# Nanobody edits against a DRTGG domain-containing protein

The target is a DRTGG domain-containing protein from a Spirochaetales bacterium.

Target sequence: MGVKITLQKVLETLEAESLIPDAPLERTLEYACASDLMSDVLTFSRPKSILLTGLVTPQTVRTAEVADLLAVCFVFGKEPTGETIRLAKETGIPLFRTPYSLFTASGMLYALGITSCRDSK

Starting nanobody, numbered sequentially along the chain: QVQLQESGGGLVQAGGSLRLSCAASGNISSISFMGWYRQAPGKEREFVAGINSDGYTRYADSVKGRFTISRDNAKNTVYLQMNSLKPEDTAVYYCAVALIDRRTGTVRDPYWGQGTQVTVSS

This is the structural model for those sequences.
């Protein structure tokens, strides 16, 4: 079990830009999942974790809703579609983007003490 | 088009048990994730338990060891066995089904049930 870290500290570390208003920056998290395969996110993520992904389509927001994620952060500075942003506002899913790659962003959160999603073992 | 039919809710004393069921019908040959969620008055909807078509399960920490999710793939039905119930478990429980393309892993818009009330008295 890793250290609980605020969403604000996570986003500062990732140099992340908020894509919708009213992000819950004071909430804490322990877990992150990094994947572009949403079926794996559904299977292995933990509730109230942050998702790091390059998949900027509405599918990602629907997955976050079903998986009960705290937030989604898009990697490589990718801009999500207008439909993705509209859906996130409707479902209350905070969206962010970071200039870092999936590997780099994952490593940065790991170094903060954030725990990975469930391993298959 | 998928239709969901929930059953099994009700009133139970603390320490008791209930079993929820959710049957999915329609064109459901691609169903790959089924889950239970709950919402108490004045609170956000929260995840309770989920199961994929391969039988892999996940649980919210608050219910681990007390609740068991299972599915019958032949009937496209998901079950939630709720043991050692506490007043804090009182909520409307919702079933959801997310269709997944097994070749691509693409998650499509989920279908949600209308909810069933679970009330746990002291």
């Amino acid at each position: 079990m890793g250290v609980k870290i605020t969403l604000q500290k996570v986003l500062e570390t990732l140099e992340a830009e908020s894509l919708i208003p009213d992000a819950p920056l004071e909430r804490t998290l322990e877990y992150a999942c990094a994947s572009d395969l949403m079926s794996d996110v559904l299977t292995f993520s933990r509730p109230k974790s942050i998702l790091l992904t390059g998949l900027v389509t509405p599918q990602t927001v629907r997955t976050a809703e079903v998986a009960d994620l705290l937030a989604v952060c898009f990697v490589f500075g990718k801009e999500p579609t207008g439909e993705t942003i509209r859906l996130a506002k409707e479902t209350g899913i905070p969206l962010f983007r970071t200039p870092y790659s999936l590997f780099t962003a994952s490593g940065m959160l790991y170094a903060l003490g954030i725990t990975s999603c469930r391993d298959s073992k | 088009q998928v239709q969901l039919q929930e059953s099994g809710g009700g009133l139970v004393q603390a320490g008791g048990s209930l079993r929820l069921s959710c049957a999915a019908s329609g064109n459901i040959s691609s169903i790959s994730f089924m889950g239970w969620y709950r919402q108490a008055p004045g609170k956000e909807r929260e995840f309770v338990a989920g199961i994929n078509s391969d039988g892999y399960t996940r649980y919210a920490d608050s219910v681990k060891g007390r609740f068991t999710i299972s599915r019958d793939n032949a009937k496209n039905t998901v079950y939630l066995q709720m043991n050692s119930l506490k007043p804090e478990d009182t909520a409307v429980y919702y079933c959801a089904v997310a269709l997944i393309d097994r070749r691509t892993g693409t998650v499509r818009d989920p279908y949600w049930g209308q909810g069933t009330q679970v009330t746990v008295s002291s």

All structures and outcomes here are computed, and none comes from measurement.

## Round 1: N52I/T57P

Q: What does N52I/T57P, in CDR2, do to the starting design, our first reference?

A: Predicted binding is essentially unchanged, and the reference stays. I52 replaces asparagine's hydrogen bond to target T43 with nonpolar contact. Proline has no backbone NH, and P57 loses threonine's backbone hydrogen bond to target R118. Neither bond appears essential.

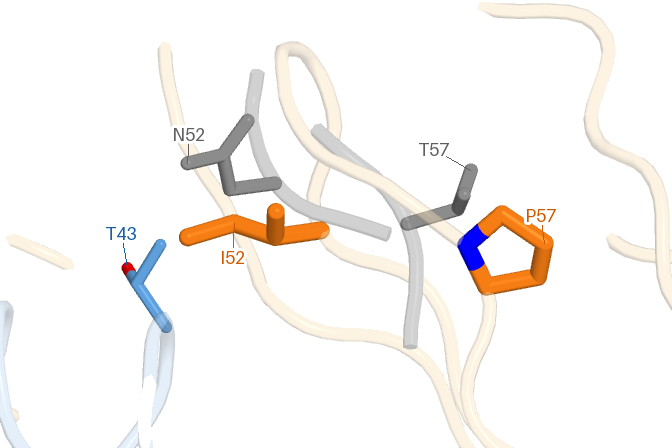
N52I/T57P near target T43, with old side chains gray, new ones orange and target residues blue. These views use one predicted model apiece and draw its polar contacts as dashes; the text goes by what most predictions agree on, which may be fewer bonds.

## Round 2: Y56H/V107L

Q: How does Y56H in CDR2 fare alongside V107L in CDR3?

A: The pair is expected to reduce affinity sharply. Y56 lies against target T43, F44 and R118, hydrogen-bonding to the last, while the smaller histidine reaches only T43. V107 rests on target M38 and L42, but leucine moves to R62 and T63 and loses the backbone bond to target Q59. Either loss could matter.

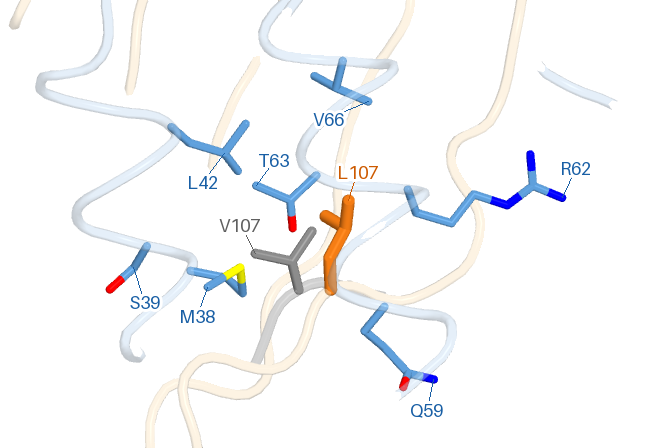
V107L among target M38, L42, Q59, R62 and T63.

## Round 3: N52Y/G105M

Q: What follows from N52Y in CDR2 with G105M in CDR3?

A: The design ranks far worse. In the reference, N52 hydrogen-bonds to target T43, and G105 pairs backbone to backbone with target S39. Both replacements add bulk, but the variant cannot be placed reliably on the target, so its contacts offer no explanation.

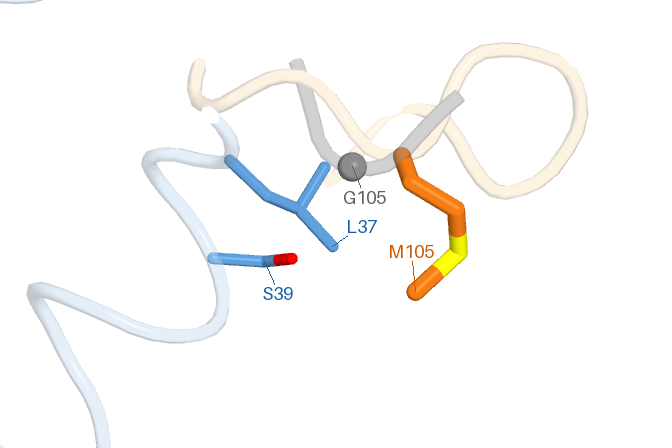
G105M beside target L37 and S39.

## Round 4: F33Y/G105K

Q: What happens with F33Y in CDR1 and G105K in CDR3?

A: Predicted binding is improved, and this becomes the reference. Y33 keeps an aromatic ring on the hydrophobic target residues L42 and V66. K105 only grazes target Q59 and lacks glycine's backbone bond to target S39. These contacts do not account for the gain.

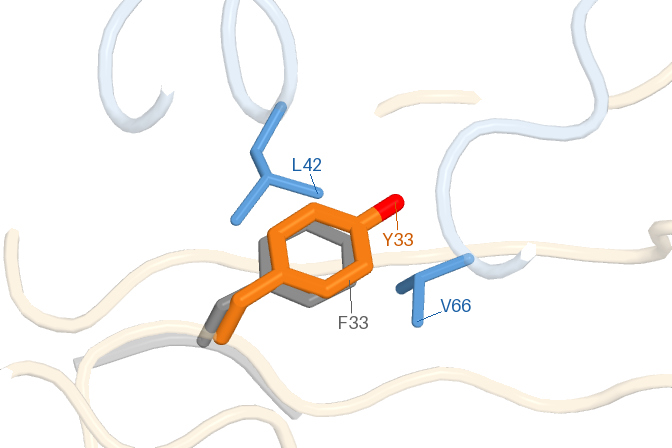
F33Y with target L42 and V66.

## Round 5: Y33R/K105R

Q: What is the effect of arginine at both of those positions, Y33R/K105R?

A: It is predicted to weaken binding. The nanobody sits differently, with R33 leaving target L42 to lie on E65 and V66 and form a salt bridge with D68. R105 moves from target Q59 to S39. The new charge pair may be poor compensation for a ring covering hydrophobic surface.

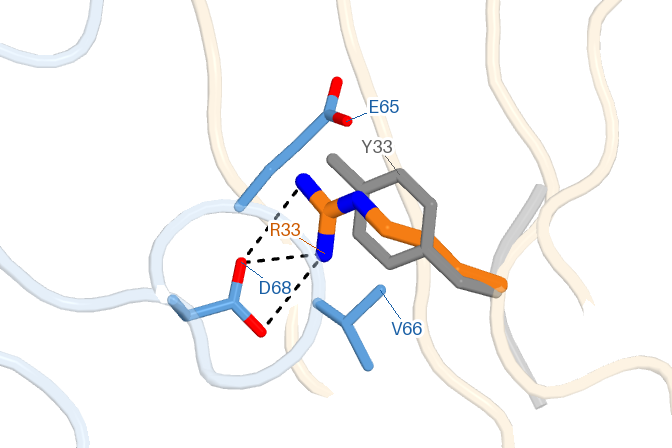
Y33R near target E65, V66 and D68, with the old binder laid onto the new pose.

## Round 6: Y33V/R58H

Q: How does the reference respond to Y33V in CDR1 plus R58H in CDR2?

A: The variant ranks much worse, and no dependable pose emerges. Valine is smaller than the ring covering target L42 and V66. Histidine lacks the reach of R58, which hydrogen-bonds to the target backbone at L42, S45 and A67. Which change matters more is unclear.

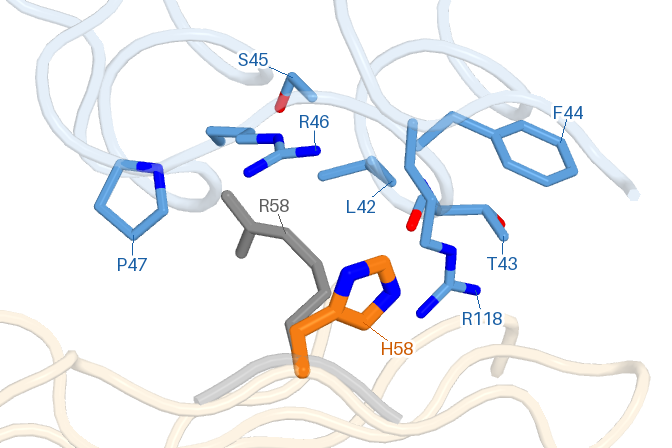
R58H near target L42 to P47 and R118, with the variant laid onto the earlier design's pose.

## Round 7: T106Q/R108I/P110T

Q: What comes of T106Q/R108I/P110T, all in CDR3?

A: Together they are predicted to stabilize the complex, giving a new reference. Where T106 leans on target Q59, Q106 lies against L37 and hydrogen-bonds to the backbone of D36 and M38. Position 108 stays marginal, and T110 keeps proline's contacts with target R62 and V66.

Binder K105 gains backbone bonds to target S39, while binder V107 loses its hold on target Q59. Glutamine's long, neutral amide suits exposed backbone and plausibly helps, though no edit is tested alone.

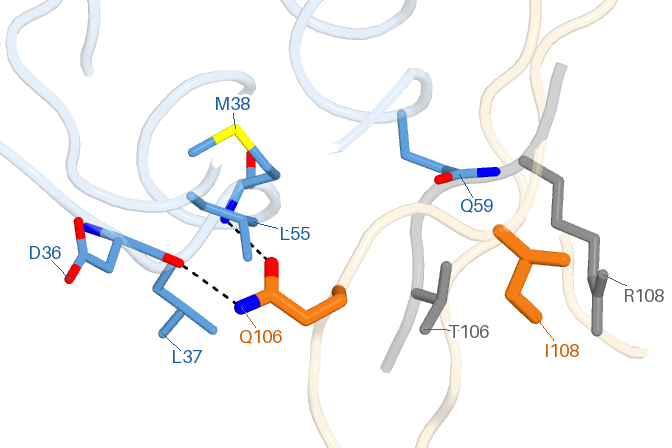
T106Q/R108I near target D36, L37, M38, L55 and Q59.

## Round 8: S32N/Q106D/T110S

Q: Where does S32N in CDR1, with Q106D and T110S in CDR3, leave the design?

A: Predicted binding is greatly reduced. Position 32 has no lasting target contact either way. Aspartate is shorter than glutamine and has no side-chain hydrogen to donate, and D106 gives up the target's D36 and M38 backbone for Q59. S110, lacking threonine's methyl, only brushes target R62, E65 and V66. Binder V107 also leaves target M38, suggesting that the whole loop loosens.

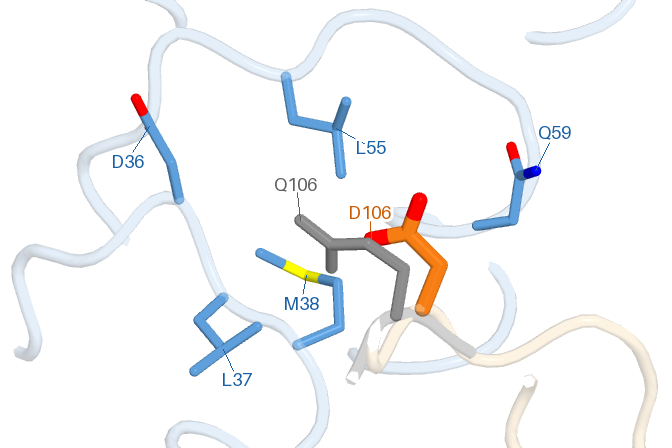
Q106D near target D36, L37, M38, L55 and Q59.

## Round 9: Y33D/V107L

Q: What does Y33D in CDR1 do when paired with V107L in CDR3?

A: The combination is predicted to destabilize the complex severely. D33 keeps target L42 but loses V66, and sets a charge against hydrophobic surface, which is probably costly. L107 again leaves target M38, this time for Q59 and R62, and binder K105 and Q106 lift off target L37.

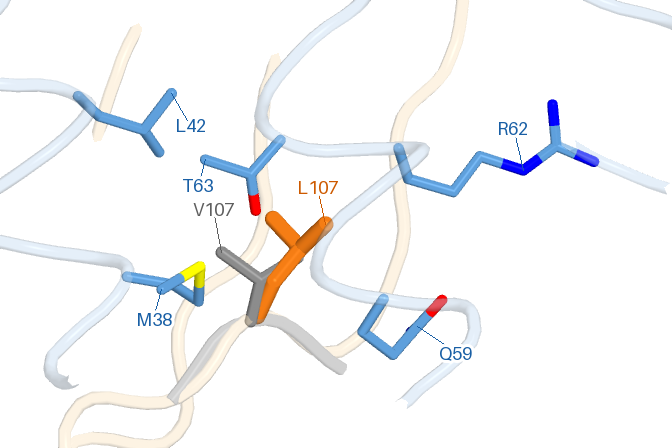
V107L among target M38, L42, Q59, R62 and T63.

## Round 10: I100S/K105I

Q: How do the CDR3 edits I100S/K105I compare with the reference?

A: They rank worse. I100 rests against target S39, which the smaller serine hardly reaches. I105 keeps lysine's contact with target L37 and some hydrogen bonding to S39, but loses the backbone-to-backbone pairing. A weaker grip around S39 may be responsible, despite new packing from binder Q106 and V107.

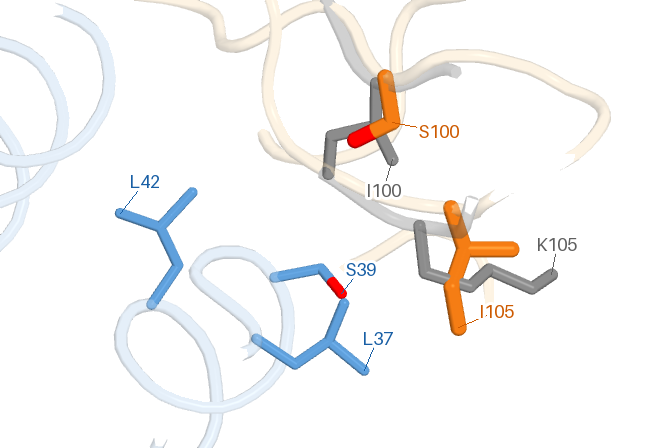
K105I and I100S near target L37, S39 and L42.

## Round 11: Y33H/R58N

Q: What about Y33H in CDR1 together with R58N in CDR2?

A: Predicted binding is about unchanged, so the reference stays. H33 loses target V66 but keeps a ring on L42 and adds hydrogen bonds to T43 and the S39 backbone. N58 trades arginine's bond to the target backbone at S45 for one at T43, and touches target R118. The new polar contacts may offset the losses.

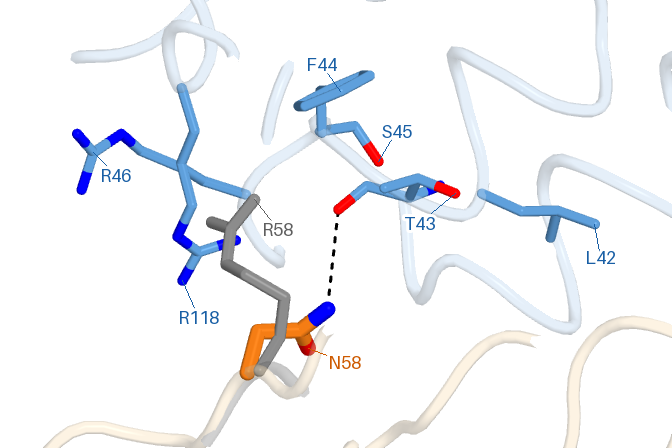
R58N near target L42 to R46 and R118.

## Round 12: Y33M/Y56A

Q: What results from replacing tyrosines in CDR1 and CDR2 with Y33M/Y56A?

A: Affinity is expected to fall. Flexible M33 retains target L42 but not V66. A56 is too short to take over tyrosine's contact with target T43, and binder N52 loses its hydrogen bond to that residue too. Unlike in round 11, no new bonds make up for the lost surface.

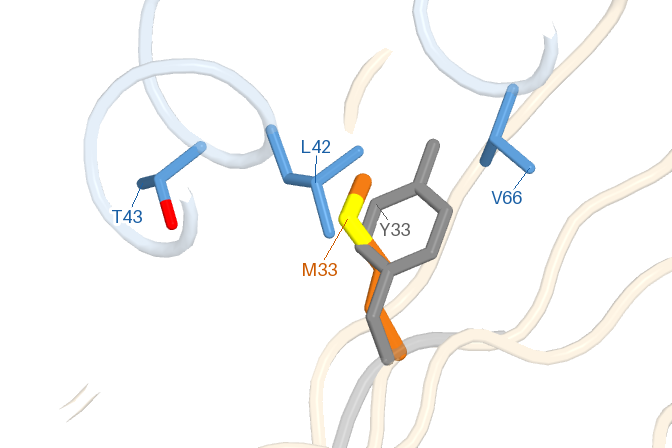
Y33M with target L42, T43 and V66.

## Round 13: V107L/I108Q

Q: How does V107L perform with its CDR3 neighbor edit I108Q?

A: The pair is predicted to weaken binding. Q108, like isoleucine, only skims target Q59. L107 abandons target M38 for Q59 and R62, and binder T110 loses target R62. Every variant carrying L107 has ranked worse, which suggests that compact valine fits better, although the edit never appears alone.

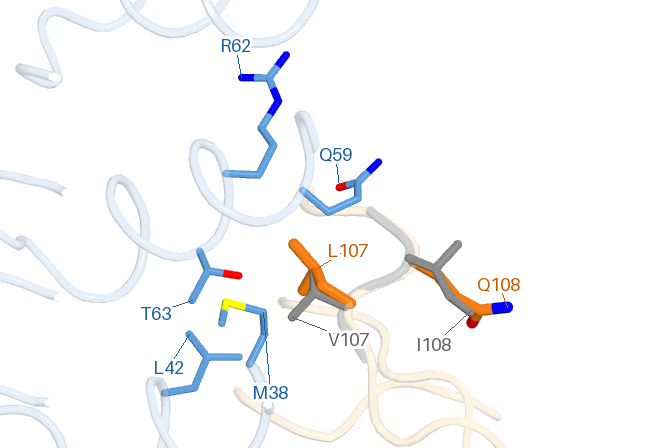
V107L/I108Q near target M38, L42, Q59, R62 and T63.

## Round 14: R58D/Q106L

Q: What do R58D in CDR2 and Q106L in CDR3 bring?

A: Predicted binding is reduced. D58 exchanges arginine's bond to the target's S45 backbone for contact with P47 and a salt bridge to R118. Nonpolar L106 cannot reproduce glutamine's bonds to target D36 and M38. The pose shifts, and framework residue E44 loses its salt bridges to target R27 and K48. These losses apparently outweigh the new charge pair.

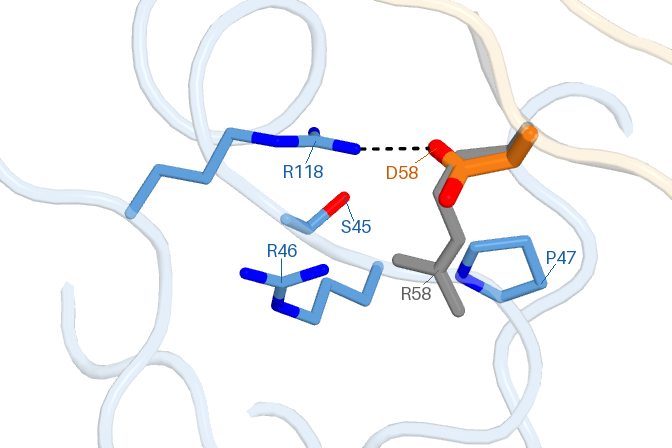
R58D near target S45, R46, P47 and R118, with the old binder laid onto the new pose.

## Round 15: I31R/S32N

Q: What is the effect of I31R/S32N in CDR1?

A: The pair is expected to enhance affinity and becomes the reference. Neither position touches the target consistently, before or after, so contacts do not explain the gain. An effect on loop shape is possible but unproven.

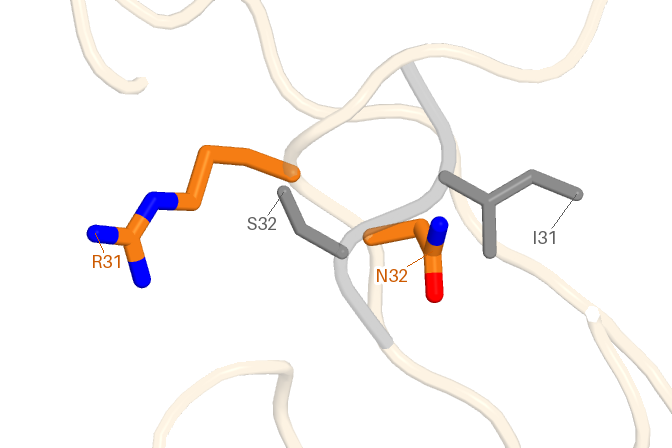
I31R/S32N, with the old binder laid onto the new pose and no target residue close enough to draw.

## What this target wants from a binder

The best design comes from round 15 and carries I31R/S32N/F33Y/G105K/T106Q/R108I/P110T. It ranks far better than the start, and its interface is predicted with confidence.

Final sequence: QVQLQESGGGLVQAGGSLRLSCAASGNISSRNYMGWYRQAPGKEREFVAGINSDGYTRYADSVKGRFTISRDNAKNTVYLQMNSLKPEDTAVYYCAVALIDRRTKQVIDTYWGQGTQVTVSS

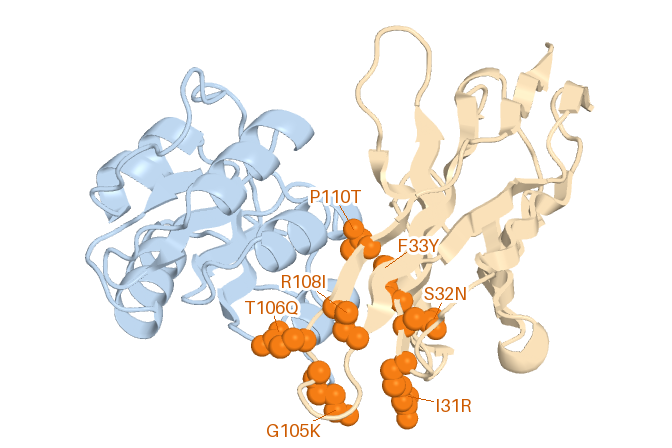
The final complex, with the target pale blue, the binder pale orange and side chains that differ from the start as orange spheres.

The predictions favor a ring at binder position 33 over target L42, with tyrosine also covering V66. In CDR3 they favor a neutral hydrogen-bonding side chain, Q106, at the target's D36 and M38 backbone, and compact V107 on target M38. Binder I100 and the K105 backbone hold target S39, while T110 covers target R62 and V66.

In CDR2, the favored design sets Y56 on target T43 and bonds R58 to the target backbone at F44 and S45, though asparagine at 58 is tolerated alongside H33. The unedited framework contributes too: Y37, F47 and W112 pack along the target from E65 to D68, E44 pairs with target R27 and K48, and R45 pairs with target E65.

The predictions disfavor charged or non-ring residues at 33, smaller side chains at 56 and 100, aspartate or leucine at 106, leucine at 107, and new salt bridges that come with a displaced pose. Since every round combines edits, each single-position preference remains an inference.